# Editing a minibinder against N-acetylglutamate synthase

A histidine on a surface loop marks this site on bacterial N-acetylglutamate synthase, and two helices of a 77-residue minibinder meet around it. Beside it lie strands bearing valine, isoleucine and threonine. All structures and binding outcomes here are computed predictions, not measurements.

Target sequence, possibly a single domain of the enzyme: MRYNLDNKRFVTTHNESGLSSAHTIFHYFQEGDTIRGSYKGGEVKTGLLVGKQTAPNQIMLRFQCITQAGILMSGQSEGTIGQNDAGLLTLEFSWRWLDGDQSGGISHYVEIV

Starting binder: GKEERLKNFEKALQDAKNSGNAGYIESVLYAHAVMAREDGEITEEDVIKAEKEVLKDQYSEEELDKMIEEVLKELNQ

Binder Glu26 and Tyr30, on helix 2, and Glu74, on helix 4, surround that histidine, target His23. Helix 2 also crosses target Val11, Ile25 and Ile112, while helix 1 reaches Asn84 and Ala86. Each round edits the parent sequence, meaning the best design so far, and is judged against it.

## Round 1: Gly23Lys, Ser27Ala, Glu41Ile, Glu70Ser

With Gly23Lys, Ser27Ala, Glu41Ile and Glu70Ser, the modelled interface improves, and all four enter the parent sequence. On helix 2, Ala27 gives up serine's hydrogen bonds to the backbone of target Thr12 and Ala22 but still nestles against Val11 and Ala22. Binder Lys23 only grazes the target, and positions 41 and 70 make no lasting contact. Alanine and lysine suit a helix better than serine and glycine, which may contribute.

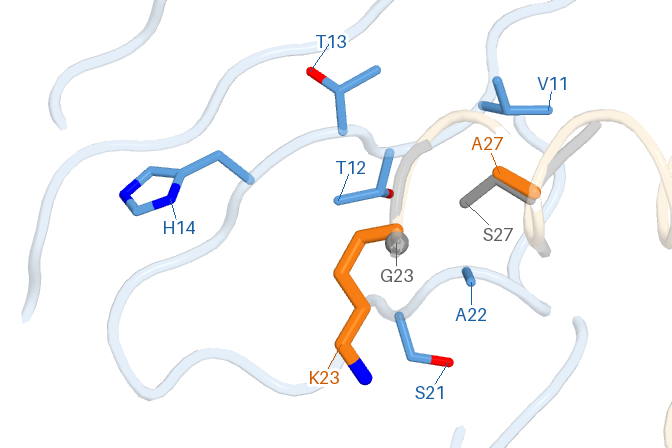
Ser27Ala and Gly23Lys near target Val11, Thr12 and Ala22, with old side chains gray, new ones orange and target residues blue. Here and below, any dashes link polar atoms that lie close in one sampled model; only those that persist from model to model count as bonds in the text.

## Round 2: Asn8His, Phe9Arg, Asp15Glu, Tyr24Pro

The calculation strongly disfavors Asn8His, Phe9Arg, Asp15Glu and Tyr24Pro, finding no reliable binding arrangement. In the parent sequence, Asp15 on helix 1 hydrogen-bonds to target Asn84, and Tyr24 covers target Val11, Thr13 and Val110. Proline removes that aromatic surface and may distort helix 2, though any of the edits could contribute.

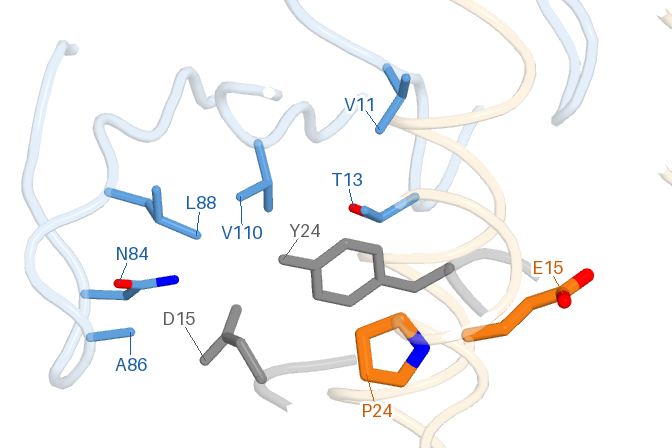
Tyr24Pro and Asp15Glu, overlaid on the earlier pose, near target Thr13, Asn84 and Val110.

## Round 3: Asp15Ser, Gly20Lys, Ala27Ser, Met35Arg

Together, Asp15Ser, Gly20Lys, Ala27Ser and Met35Arg are predicted to weaken binding greatly. Binder Ser15 keeps the bond to target Asn84, and Ser27 regains its bonds to the target backbone. Arg35 bonds to the backbone of target Val113 but puts a positive charge beside target Arg9, whose salt bridge with binder Glu38 disappears. Repulsion plausibly outweighs the added hydrogen bonds.

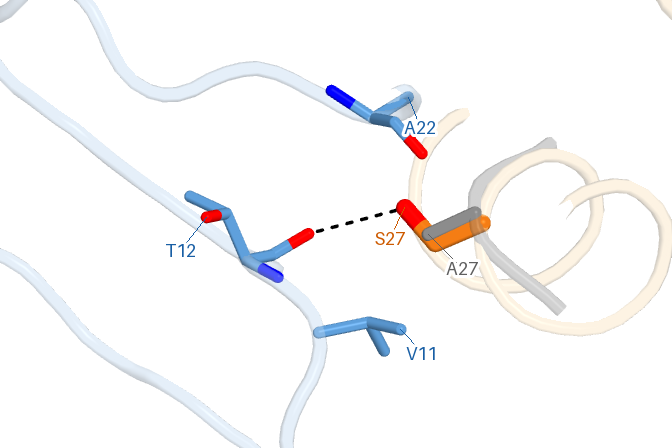
Ala27Ser beside target Val11, Thr12 and Ala22.

## Round 4: Tyr30Phe, Val34Glu, Met35Leu, Glu74Met

The variant with Tyr30Phe, Val34Glu, Met35Leu and Glu74Met is far inferior by the score and cannot be placed with confidence. In the parent sequence, Tyr30 and Val34 lie against target Ile25, and Glu74 against His23. Putting a carboxylate at position 34, facing a hydrophobic side chain, is one likely cost.

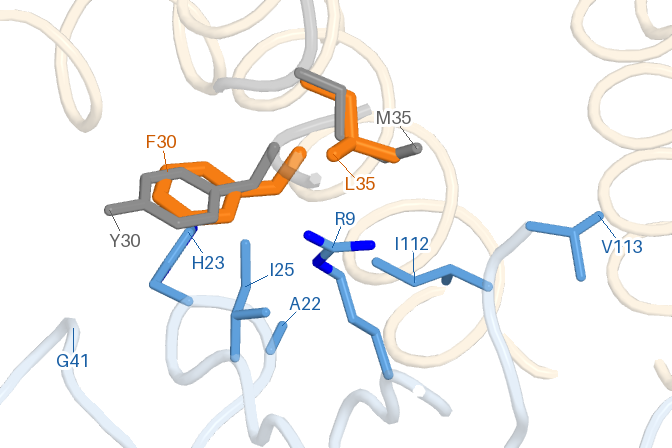
Tyr30Phe and Met35Leu with target Arg9, His23, Ile25 and Ile112.

## Round 5: Ala31Phe

Ala31Phe alone makes the modelled interface deteriorate sharply. Alanine's methyl group, in the middle of helix 2, rests on target Ile112. With phenylalanine the binder shifts: the ring meets target Leu48, Val50, Phe63 and Gln64, and helix 1 loses its hydrogen bonds to Asn84 and Ala86. The original fit apparently leaves no room for a ring.

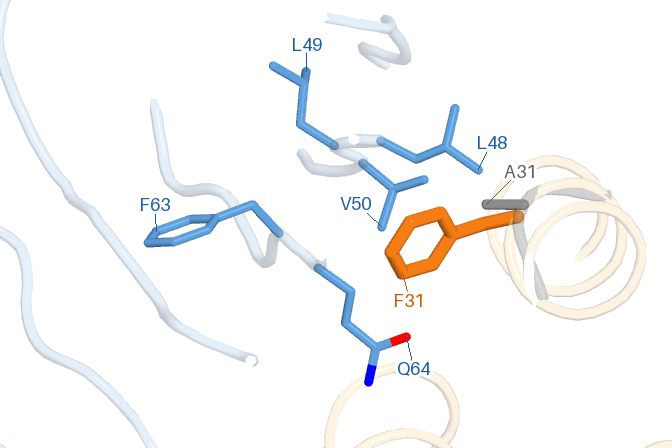
Ala31Phe, with the old binder overlaid on the new pose, near target Leu48, Val50, Phe63 and Gln64.

## Round 6: Asn8Glu, Glu26Asp, Glu38Gly, Glu74Leu

The predicted effect of Asn8Glu, Glu26Asp, Glu38Gly and Glu74Leu is strongly negative, and no dependable complex emerges. Both glutamates flanking target His23 change, and the shorter Asp26 may not reach it for a hydrogen bond. Gly38 removes the charge that pairs with target Arg9 and may loosen helix 2.

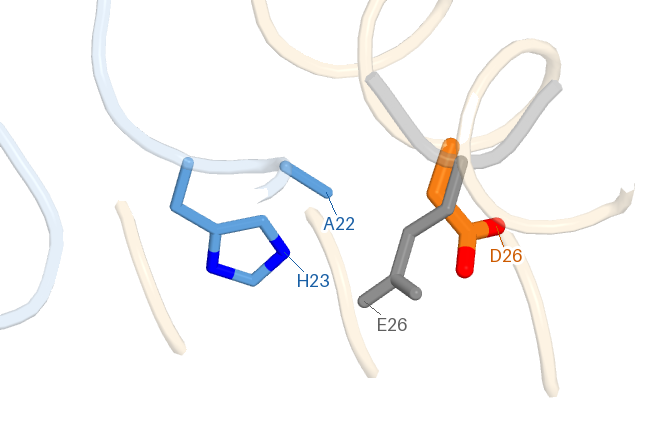
Glu26Asp, overlaid on the earlier pose, beside target Ala22 and His23.

## Round 7: Tyr24Glu

Tyr24Glu is heavily disfavored by the calculation, leaving the binder's position unresolved. The tyrosine normally spreads over target Val11, Thr13 and Val110. This largely nonpolar strand surface probably offers glutamate little to offset the cost of shedding its water.

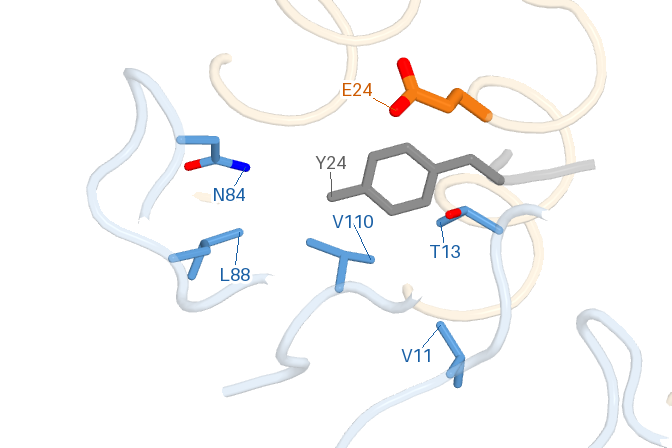
Tyr24Glu with target Val11, Thr13 and Val110.

## Round 8: Lys11Phe, Ala27Ile, His32Leu, Glu74Ile

Predicted binding weakens severely with Lys11Phe, Ala27Ile, His32Leu and Glu74Ile, and no trustworthy pose remains. Phenylalanine cannot reproduce the hydrogen bond from lysine's side chain to the backbone of target Ala86. Branched Ile27 may also crowd target Val11 and Ala22, where alanine fits.

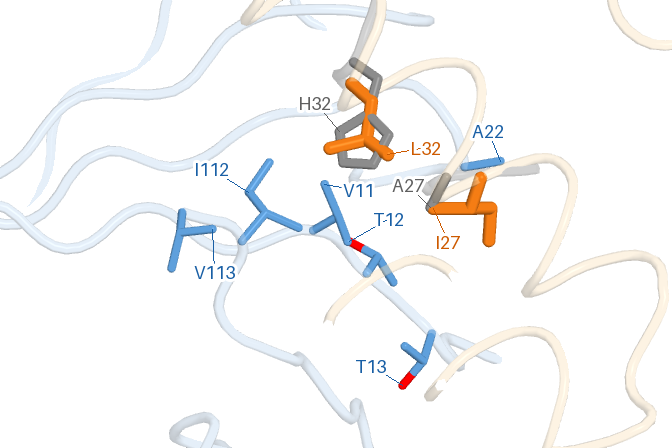
Ala27Ile and His32Leu near target Val11, Thr13, Ala22 and Ile112.

## Round 9: Asp15Ser, Ala27Ile, His32Leu

Combining Asp15Ser, Ala27Ile and His32Leu gives a design far inferior by the score, again without a settled placement. Binder Lys11 and Glu74 are intact this time, so suspicion falls on the shared edits: Ile27, facing target Val11, and Leu32, replacing a ring that touches target Ile112. Their effects cannot be separated.

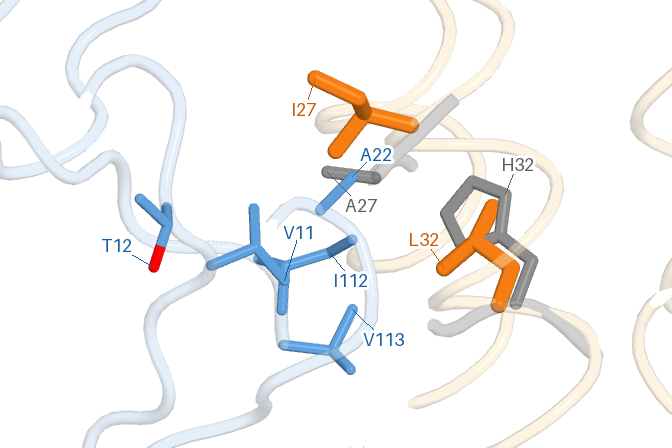
Ala27Ile and His32Leu with target Val11, Ala22, Ile112 and Val113.

## Round 10: Asp15Thr

Asp15Thr has a negative predicted effect. Threonine still touches target Ala86 but loses the hydrogen bond to Asn84 and the contact with Leu88. Binder Asn8 and Lys11 also release target Val113 and Ala86, respectively, suggesting that the branched side chain unsettles how helix 1 sits.

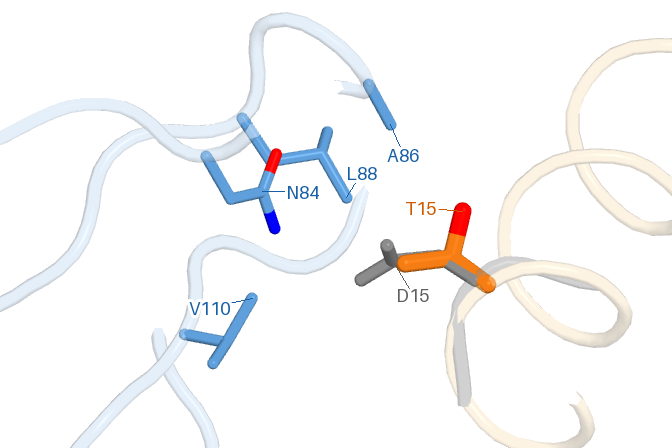
Asp15Thr beside target Asn84, Ala86 and Leu88.

## Round 11: His32Tyr

His32Tyr is predicted to strengthen binding and joins the parent sequence. This helix 2 tyrosine keeps histidine's contact with target Ile112 and adds a hydrogen bond to the backbone of Val113. Its longer reach probably explains the gain, which comes even though binder Val28 leaves target Ile112 and Glu38 loses its salt bridge to target Arg9.

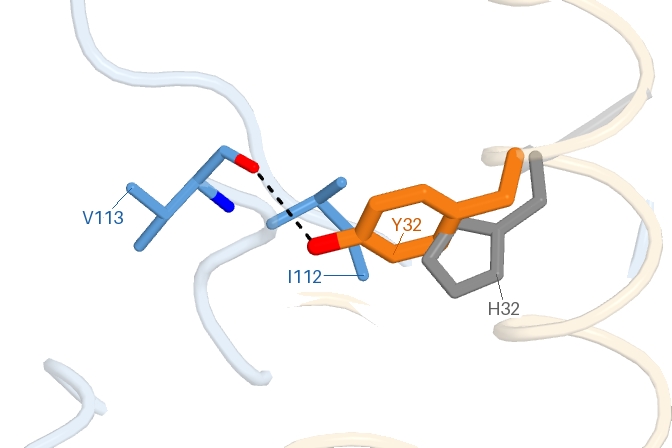
His32Tyr beside target Ile112 and Val113.

## Round 12: Asp15Asn, Glu26Arg, Glu38Pro, Glu74Asn

Under Asp15Asn, Glu26Arg, Glu38Pro and Glu74Asn, the modelled interface deteriorates badly, with no credible arrangement left. Target His23 again loses both neighboring glutamates, one now replaced by a long, positive arginine. Binder Glu38 only brushes target Arg9 by this stage, but proline could disturb helix 2.

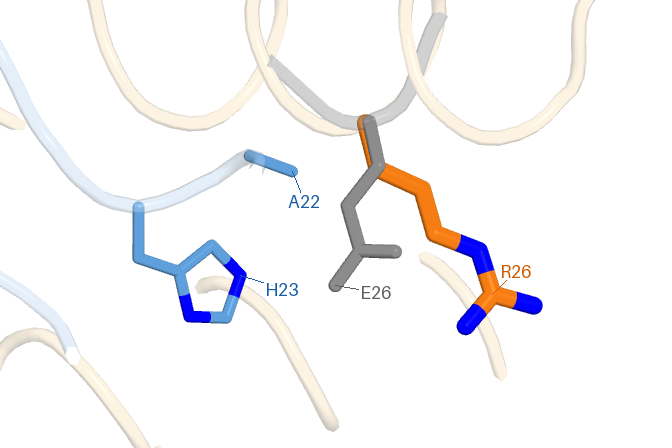
Glu26Arg, overlaid on the earlier pose, near target Ala22 and His23.

## Round 13: Asp15Ser, Ile25Ala, Glu44Asp

The calculation favors Asp15Ser, Ile25Ala and Glu44Asp, and all three are carried forward. Ser15 preserves the hydrogen bond to target Asn84 that threonine loses. Elsewhere, target His23 gains a backbone hydrogen bond from binder Tyr30, a hydrogen bond with Glu74 and a contact with Val71. Binder positions 25 and 44 have no persistent target contact, so the helices may be settling differently, but no single edit can take the credit.

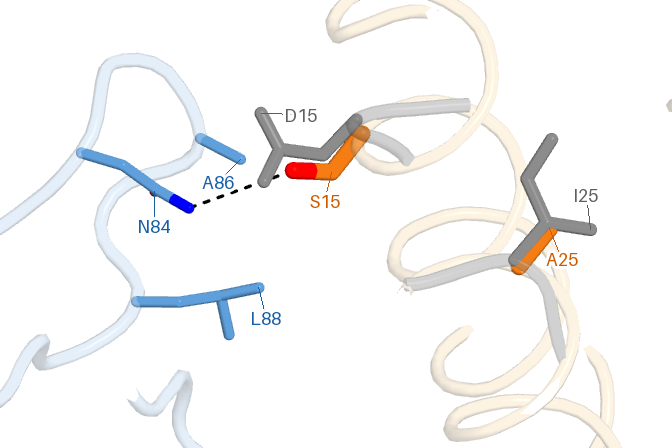
Asp15Ser and Ile25Ala, shown with target Asn84, Ala86 and Leu88.

## Round 14: Lys11Ala, Tyr24Leu, Glu38Lys

Lys11Ala, Tyr24Leu and Glu38Lys have a large negative predicted effect, and the pose becomes uncertain. Alanine cannot make lysine's bond to target Ala86, while leucine lacks the flat ring that covers target Thr13 and Val110. Either loss could matter, whereas binder Glu38 has no stable contact to lose.

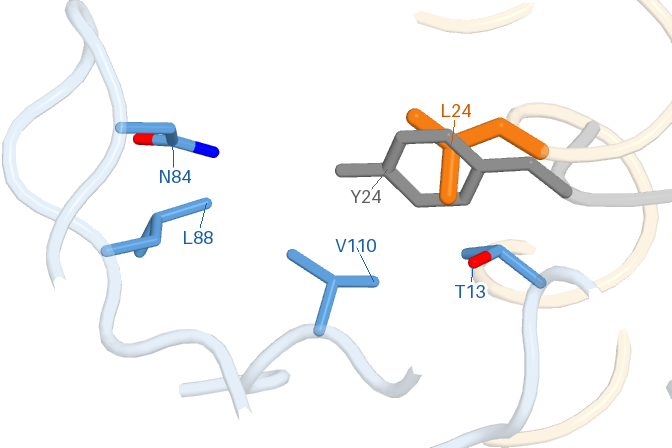
Tyr24Leu near target Thr13, Leu88 and Val110.

## Round 15: Asn8His, Lys11Glu, Ser15Tyr, Tyr30Phe

By the score, the design with Asn8His, Lys11Glu, Ser15Tyr and Tyr30Phe is markedly inferior. His8 still touches target Val113, but Glu11 lets go of target Ala86. Tyr15 and Phe30 lean on target Asn84 and His23, respectively, without the earlier hydrogen bonds. Packing alone seems a poor substitute for these polar links.

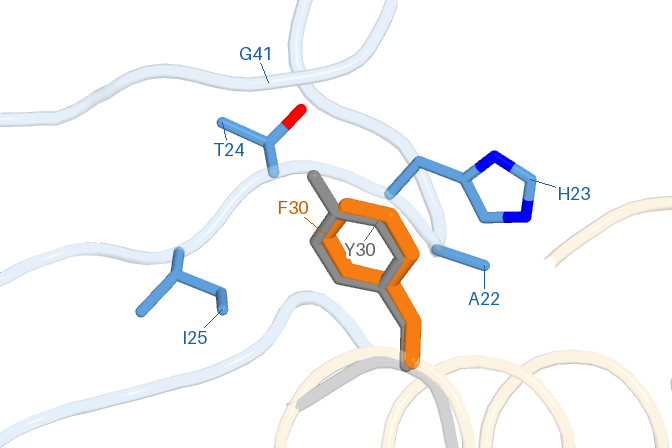
Tyr30Phe beside target His23 and Ile25.

## Round 16: Ala27Ser

Tested alone, Ala27Ser is predicted to weaken binding. Serine keeps the contacts with target Val11 and Ala22 and even adds a hydrogen bond to the Thr12 backbone, so the contacts do not explain the result. Burying a hydroxyl, or losing alanine's helix preference, may cost more than the bond returns.

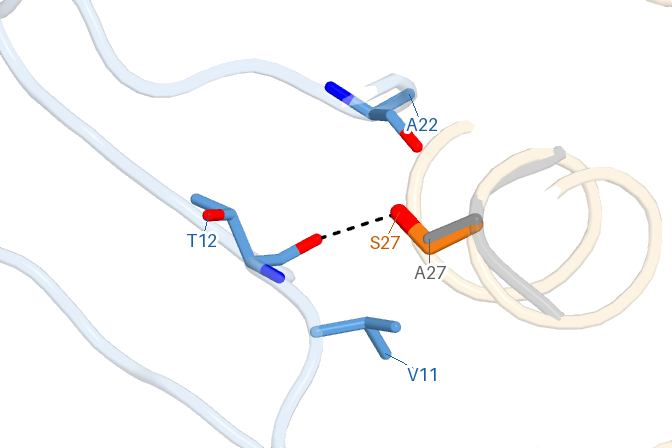
Ala27Ser with target Val11, Thr12 and Ala22.

## Round 17: Asn8Asp, Lys11Gly, Ala27Leu

Asn8Asp, Lys11Gly and Ala27Leu are strongly disfavored by the calculation, which yields no convincing complex. Gly11 removes the side chain that reaches target Ala86. Leu27, like isoleucine earlier, may be too bulky for the space against target Val11 and Ala22.

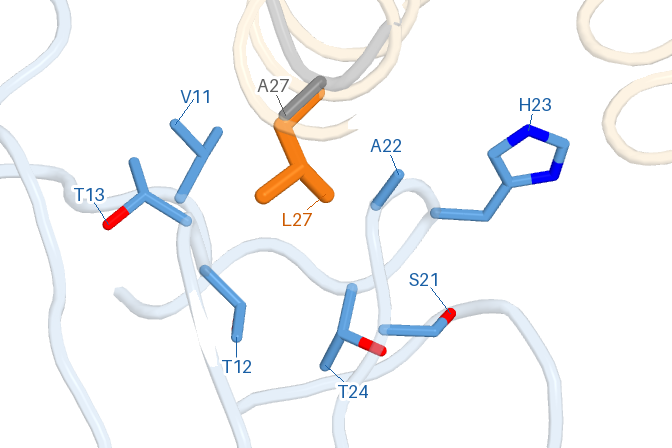
Ala27Leu, overlaid on the earlier pose, near target Val11, Thr12 and Ala22.

## The resulting design

The best design comes from round 13 and carries Gly23Lys, Ser27Ala, Glu41Ile, Glu70Ser, His32Tyr, Asp15Ser, Ile25Ala and Glu44Asp. It is far superior to the start by the score, and its interface is predicted with confidence.

Final binder: GKEERLKNFEKALQSAKNSGNAKYAEAVLYAYAVMAREDGIITDEDVIKAEKEVLKDQYSEEELDKMIESVLKELNQ

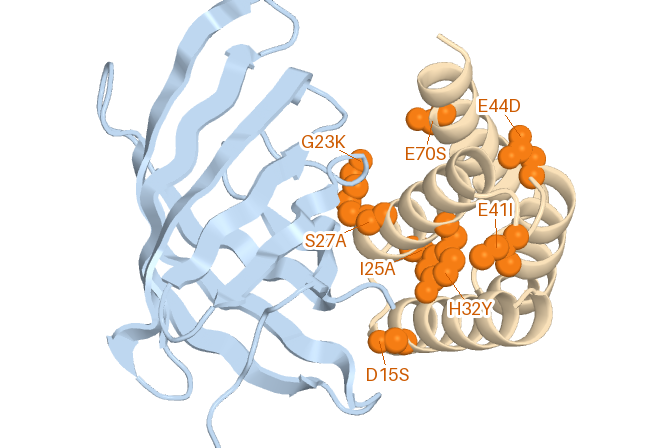
The final complex, with the target pale blue, the binder pale orange and side chains that differ from the start as orange spheres.

## What this target wants from a binder

The predictions favor a helix lying close against the target's strands. Alanine suits binder position 27, facing target Val11 and Ala22, and position 31, facing Ile25 and Ile112, with nonpolar binder Val34 alongside. Tyrosine suits position 24, over target Thr13 and Val110, and position 32, where it reaches the Val113 backbone.

Around this core, the favored designs keep specific hydrogen bonds. Binder Glu26, Tyr30 and Glu74 engage target His23, Lys11 reaches the backbone of target Ala86, and serine or aspartate at position 15 meets target Asn84.

Single edits argue against phenylalanine at binder position 31, glutamate at 24, serine at 27 and threonine at 15. Less directly, combined edits suggest avoiding bulk at 27, a positive charge beside target Arg9, and loss of the glutamates around target His23.